# Fitting a nanobody to a strand edge and a helix

An exposed strand offers backbone hydrogen bonds to a partner that can line up with it. A neighboring helix, with greasy side chains close to acids and amides, calls for a mix of nonpolar and polar contacts. This site on a DUF2969 family protein from Bombilactobacillus asks a nanobody to handle both at once.

The target sequence: MKTKERKFNIDLLEKDSNSWQLVVNLKYQEQVIANIKQLDTKHFEVVLVDDVNATKNTVSSLEEAVNSALMTFNLHLH

The starting nanobody: QVQLVETGGGLVQAGGSLRLSCAASGNISSFGFMGWYRQAPGKQRELVAAIRSSGSINYADSVQGRFTISRDNAKNAVYLQMNSLTPEDTAVYFCNAVRWRLGLNIELYVYWGQGTQVTVSS

Computed backbone of the complex, before any changes:
């Protein structure tokens, strides 16, 4: 028996100079999973799409914002 | 090549316990998190428990207090201790591992084991 591997390609789309969307590319559609807004040099706000109990997370870099969103996305994969 | 091997499933009476193991090829500290999902017949796959590389843990509400996830880096394995089992815990249990790479593009890699059957008789 073999371990199944799934690979997702993910785009970080710049909406303007201070905001981004994190998008998972599916075969026939794109799914937005997070919105990220830079509040200042060291504070990035992450808001998860479709999480009814989502709180706003603030992290210190764009990379950490993306990492936070990806962790939550995986927890809700079906 | 990442391989995940589940063991420890089987038949147990209600109120009993089982311990599931997921042995991984490679270094498990390279995954952002590892965990367990389950799927009962006719139901969607659901999260049971996950452990992050930081050590942070999440449980489904239905198993909180009864199940314990743990990690053993020396054995390159993740475990699920299942206590106070009920027939509603009957399912195929899947090991899950996730890592991602940040570079020119973001690549998310999700790995699933083949599953191990857990059957809880009343």
């Amino acid at each position: 028996m073999k371990t199944k591997e799934r690979k997702f390609n993910i785009d970080l789309l710049e909406k303007d100079s201070n905001s981004w969307q994190l998008v998972v590319n599916l075969k026939y559609q794109e799914q937005v999973i997070a919105n990220i807004k830079q509040l200042d040099t060291k504070h990035f706000e992450v808001v998860l799409v479709d999480d009814v109990n989502a709180t706003k997370n603030t992290v210190s870099s764009l990379e950490e914002a993306v990492n936070s969103a990806l962790m939550t996305f995986n927890l809700h994969l079906h | 090549q990442v391989q995940l091997v589940e063991t420890g499933g089987g038949l147990v009476q209600a109120g009993g316990s089982l311990r599931l193991s997921c042995a991984a090829s490679g270094n498990i500290s390279s995954f952002g998190f590892m965990g367990w999902y389950r799927q009962a017949p006719g139901k969607q796959r659901e999260l049971v428990a996950a452990i992050r590389s930081s050590g942070s843990i999440n449980y489904a509400d239905s198993v909180q207090g009864r199940f314990t996830i743990s990690r053993d880096n020396a054995k390159n394995a993740v475990y699920l201790q299942m206590n106070s089992l009920t027939p509603e815990d009957t399912a195929v249990y899947f090991c899950n591992a996730v890592r991602w790479r940040l570079g020119l593009n973001i690549e998310l890699y999700v790995y699933w084991g083949q599953g191990t059957q857990v059957t809880v008789s009343s």

All structures and binding effects here are computed, so experiments could tell a different story. Residues are numbered sequentially along each chain, with no antibody numbering scheme. Each variant is built on the running best, initially the starting nanobody, and compared with it.

## 1. A50S

What does a hydroxyl do at the binder's A50, a CDR2 residue with no steady target contact? Predicted affinity stays about the same, and A50S is not kept. Serine finds no lasting partner either, which probably explains the indifference.

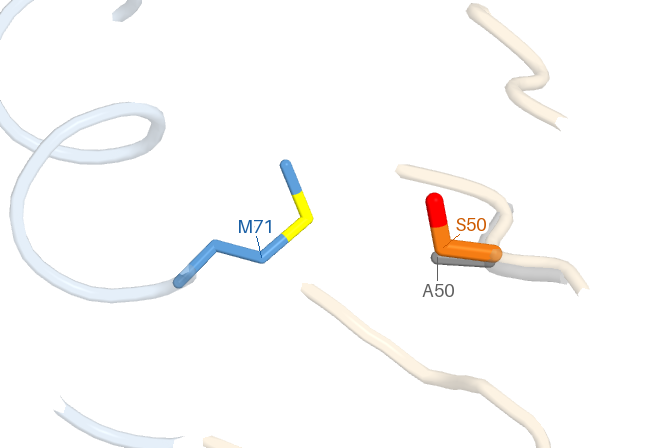
A50S near target M71, with the old binder laid onto the new pose, the old side chain in gray, the new in orange and target residues in blue. Throughout, dashed lines are the polar contacts of just the one model drawn; the text goes by what most predictions agree on, which may be fewer bonds.

## 2. Y111F

The binder's Y111, in CDR3, rests against target T3 and E5 and hydrogen-bonds to E5. What happens when Y111F removes its hydroxyl?

Predicted binding hardly moves, so tyrosine stays. Phenylalanine keeps both packing contacts without the hydrogen bond, suggesting that this bond adds little.

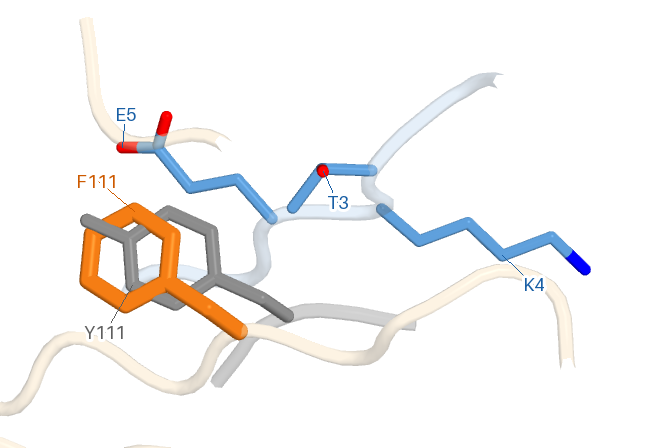
Y111F beside target T3, K4 and E5.

## 3. F33T+V110I

In CDR1, F33 touches target M71. In CDR3, V110 pairs with the backbone of target R6 and contacts F8 and L77. How does F33T+V110I fare?

The pair is predicted to destabilize the complex and is dropped. No reliable pose emerges, so contacts cannot explain why. Trading a large nonpolar ring for a small polar group may cost packing, but this variant cannot separate the two substitutions.

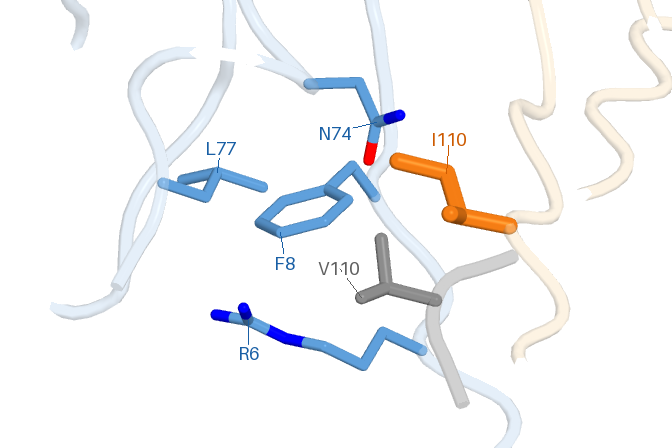
V110I with target R6, F8, N74 and L77.

## 4. F33I

Does the binder's F33 need to be aromatic to lie against target M71? With F33I, predicted affinity is essentially unchanged, and the running best stands. Isoleucine still reaches M71, so another sizeable hydrophobic side chain appears adequate here.

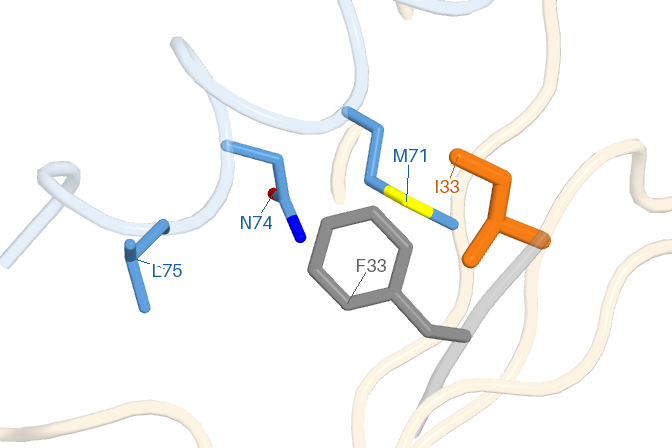
F33I near target M71, N74 and L75.

## 5. A50G+L108N

The binder's A50 has no regular partner, while L108 in CDR3 pairs with the backbone of target F8 and nestles among F8, I10 and F73. What comes of A50G+L108N?

Predicted affinity decreases, and neither substitution is kept. The pose is too uncertain to read. A polar amide would plausibly suit those oily neighbors poorly, though glycine's flexibility could also contribute.

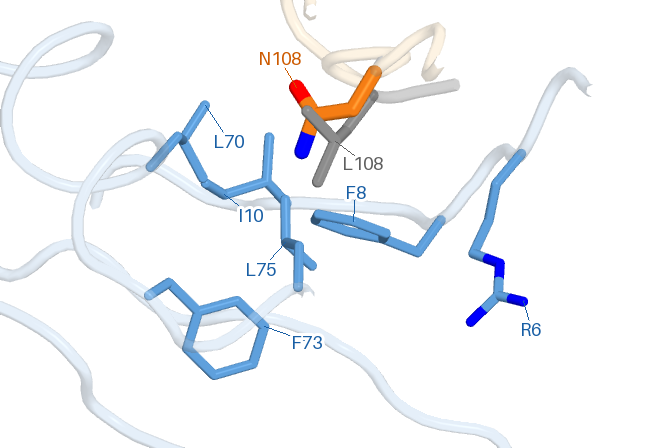
L108N among target F8, I10, L70 and F73.

## 6. S53R

S53 in CDR2 makes no persistent contact with the target. What if S53R puts a long, positive side chain there?

This is predicted to boost binding greatly, and the variant becomes the running best. R53 forms a salt bridge with target E63. Hydrogen bonds also appear from the binder's G32 backbone, R52 and S54 to target N67, S68 and E64, respectively. The benefit may come from the loops settling against the helix as much as from the charge pair.

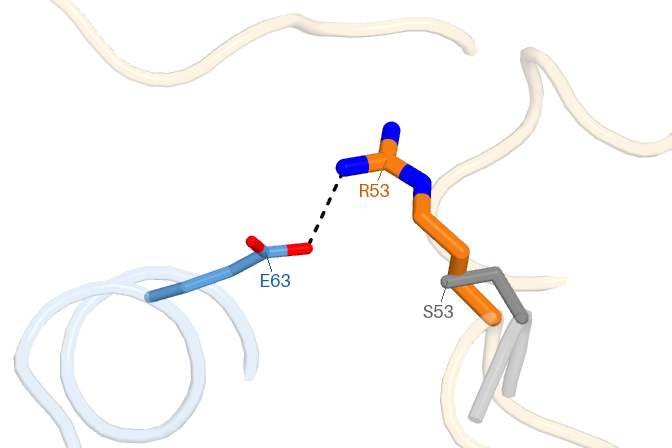
S53R and target E63, with the old binder laid onto the new pose.

## 7. G103N+L108D

In CDR3, G103 grazes target L12, while L108 now contacts target F8, I10, L70 and F73. How does the interface respond to G103N+L108D?

The combination is predicted to diminish binding and is set aside. N103 has no steady partner. D108 keeps its backbone pairing and packing with target F8 and hydrogen-bonds to the I10 backbone, but gives up the other packing. The binder's I106 also loses its hold on I10. A charge in a hydrophobic patch is a likely cost, although G103N is not ruled out.

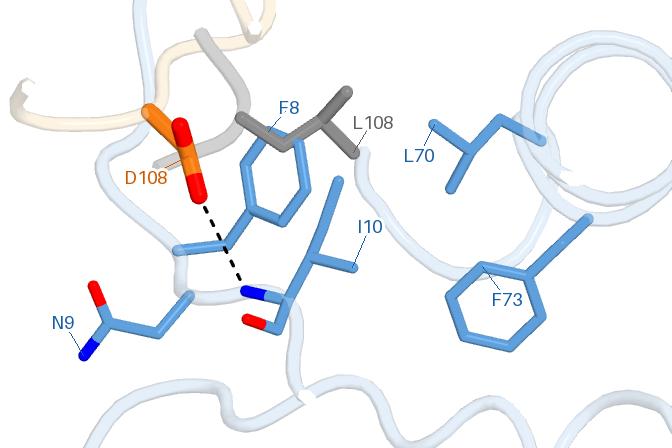
L108D with target F8, N9, I10, L70 and F73.

## 8. L104R

L104 in CDR3 shares a backbone hydrogen bond with target L12. What is the effect of L104R?

Predicted affinity increases, and the substitution joins S53R in the running best. The contacts do not explain this, since R104 loses the backbone bond and gains no stable replacement. Arginine may simply suit an exposed position better, or feel a distant attraction to the target's acidic residues.

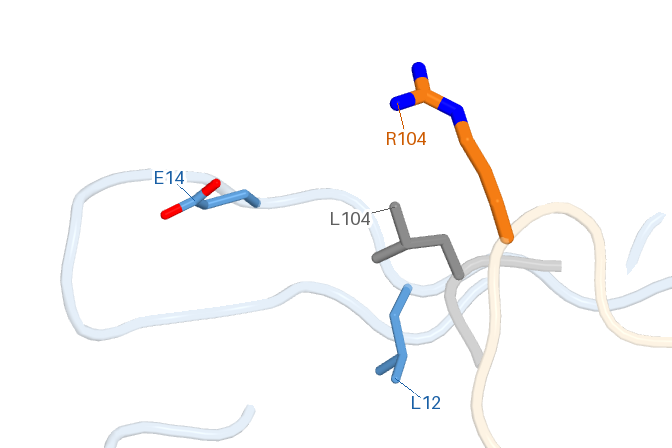
L104R near target L12 and E14.

## 9. F33H+R52D

The binder's F33 now covers target N67, L70 and M71. R52 in CDR2 touches target E64 and M71, forms a salt bridge with E64, and hydrogen-bonds to its backbone and to S68. Where does F33H+R52D lead?

It is predicted to destabilize the complex severely and is discarded. H33 retains only M71, and D52 swaps arginine's network for a hydrogen bond to target N67. The binder's G32 and framework Y37 lose helix contacts too. Reduced packing and an acid near target E64 could both be responsible.

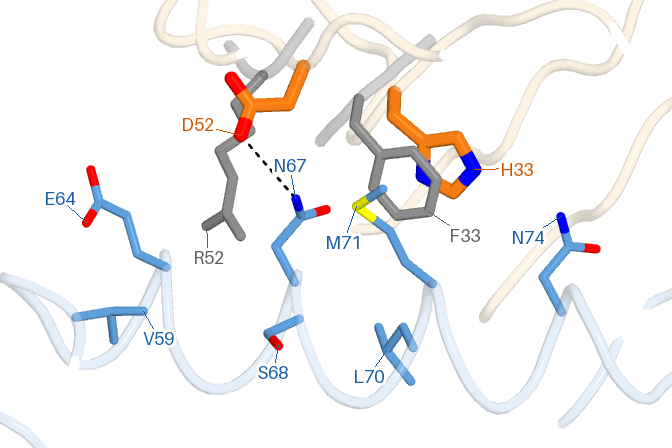
F33H+R52D facing target E64, N67, S68, L70 and M71.

## 10. L108F

The binder's L108 pairs with the backbone of target F8 and here sits against F8, I10 and L70. What does the larger ring of L108F do?

Predicted affinity decreases, so leucine remains. Phenylalanine keeps those contacts and adds target V24 and F73, but the binder's L47 parts from target M71. The extra bulk may shift the fit elsewhere: touching more residues need not mean fitting better.

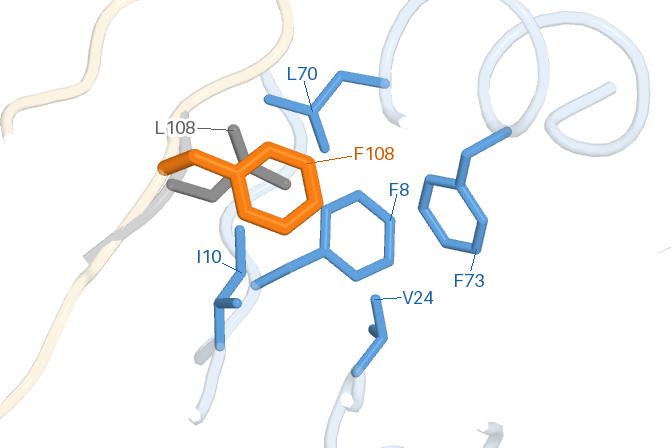
L108F among target F8, I10, V24, L70 and F73.

## 11. G32N+R52Q

G32 in CDR1 bonds through its backbone to target N67, and the binder's R52 engages target E64, S68 and M71. What happens when G32N+R52Q makes both residues amides?

Together they are predicted to stabilize the complex, and both enter the running best. N32 hydrogen-bonds to target E63. Q52 has no salt bridge, but lies against target E64, N67 and M71 and hydrogen-bonds to N67. The binder's S56 gains a bond to E64, and its Q114 gains one to the target K2 backbone. This wider network may outweigh the lost charge pair, though neither substitution can be credited alone.

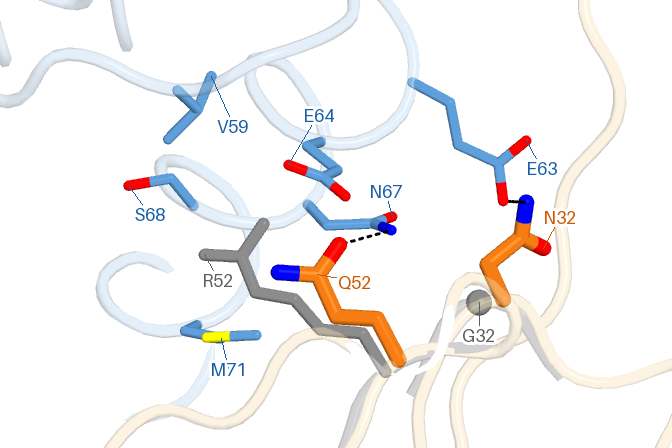
G32N+R52Q beside target E63, E64, N67, S68 and M71.

## 12. Y111Q

The binder's Y111 still touches target T3 and E5, with a hydrogen bond to E5. What follows when Y111Q removes the ring?

There is little change in predicted binding, and the variant is not adopted. Q111 hydrogen-bonds to T3 and leans on E5. The binder's Q1 and Q3 pick up contacts while its L4 and W112 lose backbone bonds, so gains and losses may cancel.

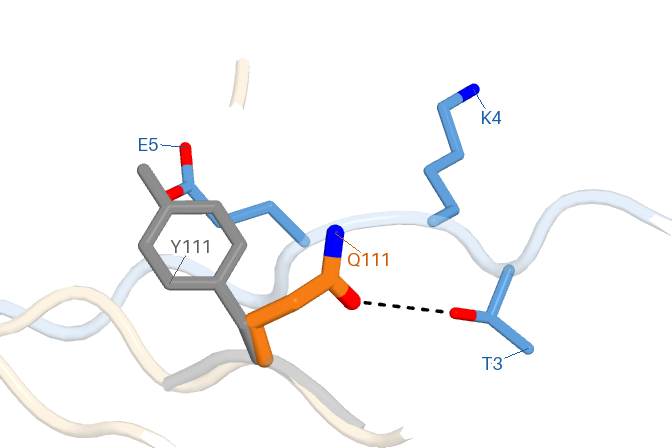
Y111Q with target T3, K4 and E5.

## 13. R53N

The binder's R53 forms a salt bridge with target E63. How much does R53N change matters?

Predicted affinity holds roughly level, and arginine is retained. N53 makes no steady contact, so the bridge appears dispensable in this design, despite the earlier effect of S53R. Perhaps the binder's N32, which now also engages E63, makes it redundant.

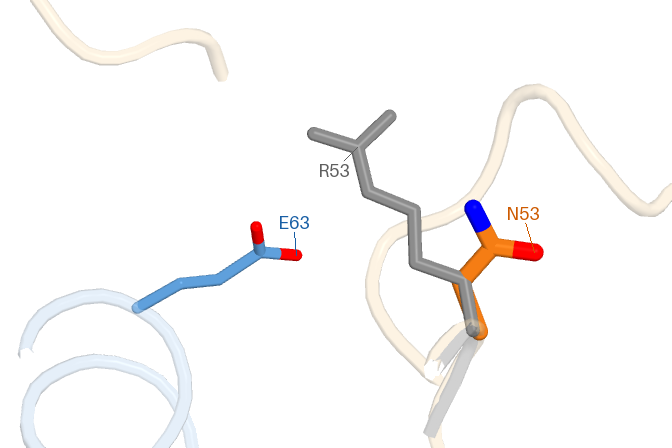
R53N and target E63.

## 14. N32E+A50W

The binder's N32 hydrogen-bonds to target E63, and its A50 now rests on target M71. What results from N32E+A50W?

Predicted affinity decreases sharply, and the pair is rejected. E32 loses the E63 bond and only brushes M71, while W50 contacts target L75. The binder's F33 leaves target L70, and its Y37 leaves target N74. Repulsion from the helix's acids, crowding by tryptophan, or both could displace the binder.

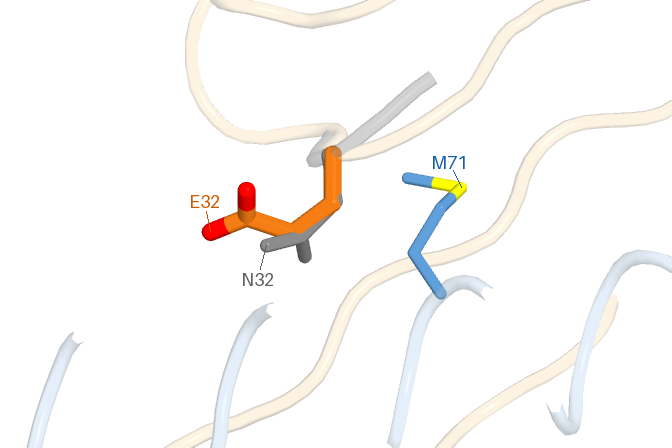
N32E near target M71, with the old binder laid onto the new pose.

## 15. F33G

The binder's F33 spans target N67, L70 and M71. What if F33G removes the side chain altogether?

The substitution is predicted to diminish binding, so phenylalanine stays. Glycine scarcely reaches N67 and M71, and the binder's Y37 and L47 lose contacts with target N74 and M71, respectively. New contacts from its Q52, V98 and W100 apparently cannot compensate. As a lone substitution, this gives the clearest evidence for hydrophobic bulk at position 33.

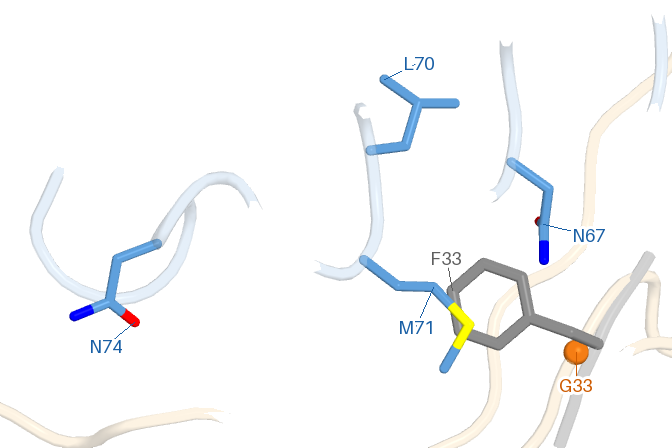
F33G opposite target N67, L70, M71 and N74.

## 16. F33D+Y109N

With the binder's F33 on that same helix patch and Y109 in CDR3 against target K7, how does F33D+Y109N turn out?

It is predicted to destabilize the complex and goes no further. N109 still touches K7. D33 hydrogen-bonds to target N67 and contacts M71 but loses L70, and the binder's N32 and Y37 shed helix contacts. Lost nonpolar packing at position 33 is a plausible cause, though not isolated here.

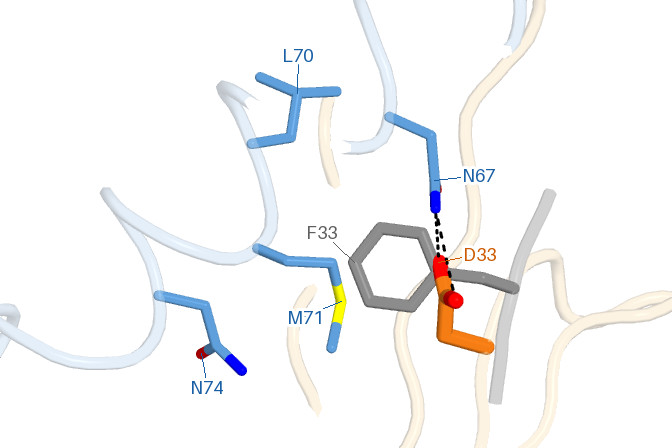
F33D near target N67, L70, M71 and N74.

## 17. Y109A+V110I

The binder's Y109 lies along target K7, while its V110 pairs with the target R6 backbone and touches F8 and L77. What does Y109A+V110I do?

Predicted binding is much the same, leaving the running best in place. A109 only skims target R6 and K7, while I110 keeps valine's contacts and adds target F73. Either both substitutions are mild or they offset each other. This hints that F33T was the costlier part of variant 3, although the background differs.

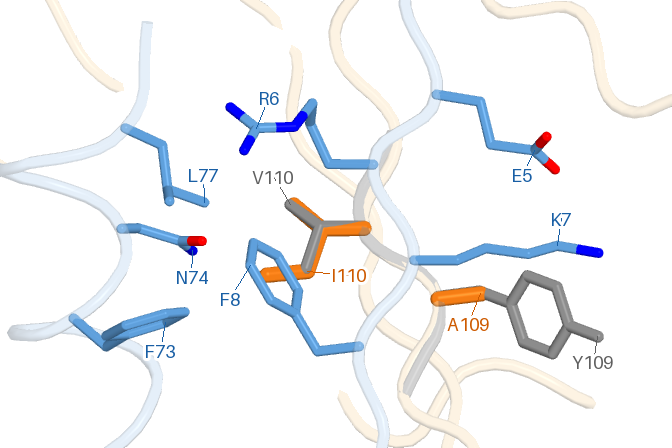
Y109A+V110I with target R6, K7, F8, F73 and L77.

## What this target wants from a binder

The best design overall carries G32N+R52Q+S53R+L104R, and its predicted affinity is far higher than the starting nanobody's.

Its sequence: QVQLVETGGGLVQAGGSLRLSCAASGNISSFNFMGWYRQAPGKQRELVAAIQRSGSINYADSVQGRFTISRDNAKNAVYLQMNSLTPEDTAVYFCNAVRWRLGRNIELYVYWGQGTQVTVSS

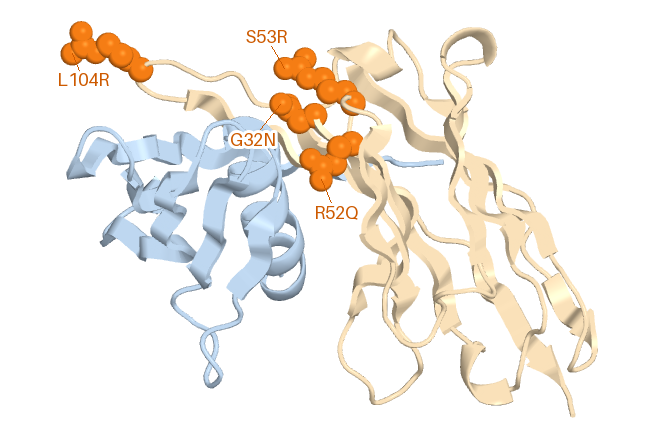
The whole final complex, with the target in pale blue, the binder in pale orange and the side chains that differ from the start as orange spheres.

Along the target's strand, the predictions favor backbone pairing: in the confidently modelled final interface, the binder's I106, L108, V110 and W112 bond to target I10, F8, R6 and K4, respectively. Leucine is the preferred residue tried at binder position 108, where it meets target F8, I10, L70 and F73. Phenylalanine diminishes predicted binding there, as do pairs containing asparagine or aspartate. Binder positions 109 to 111 look more forgiving.

Against the helix, the predictions favor a sizeable hydrophobic residue at binder position 33, over target L70 and M71. The binder's W100 and framework Y37 and L47 also hold this helix, though none was substituted. Around target E63, E64 and N67, the favored arrangement is a hydrogen-bond network from amides at binder positions 32 and 52 and serines at 54 and 56. Arginine at binder position 53 brings a large predicted gain, although asparagine later serves about as well, and arginine at 104 helps without a clear contact.

The predictions argue against stripping the side chain from binder position 33 or enlarging 108. With less certainty, because these substitutions came in pairs, they also disfavor polar residues at either position, acids at 32 or 52, and tryptophan at 50.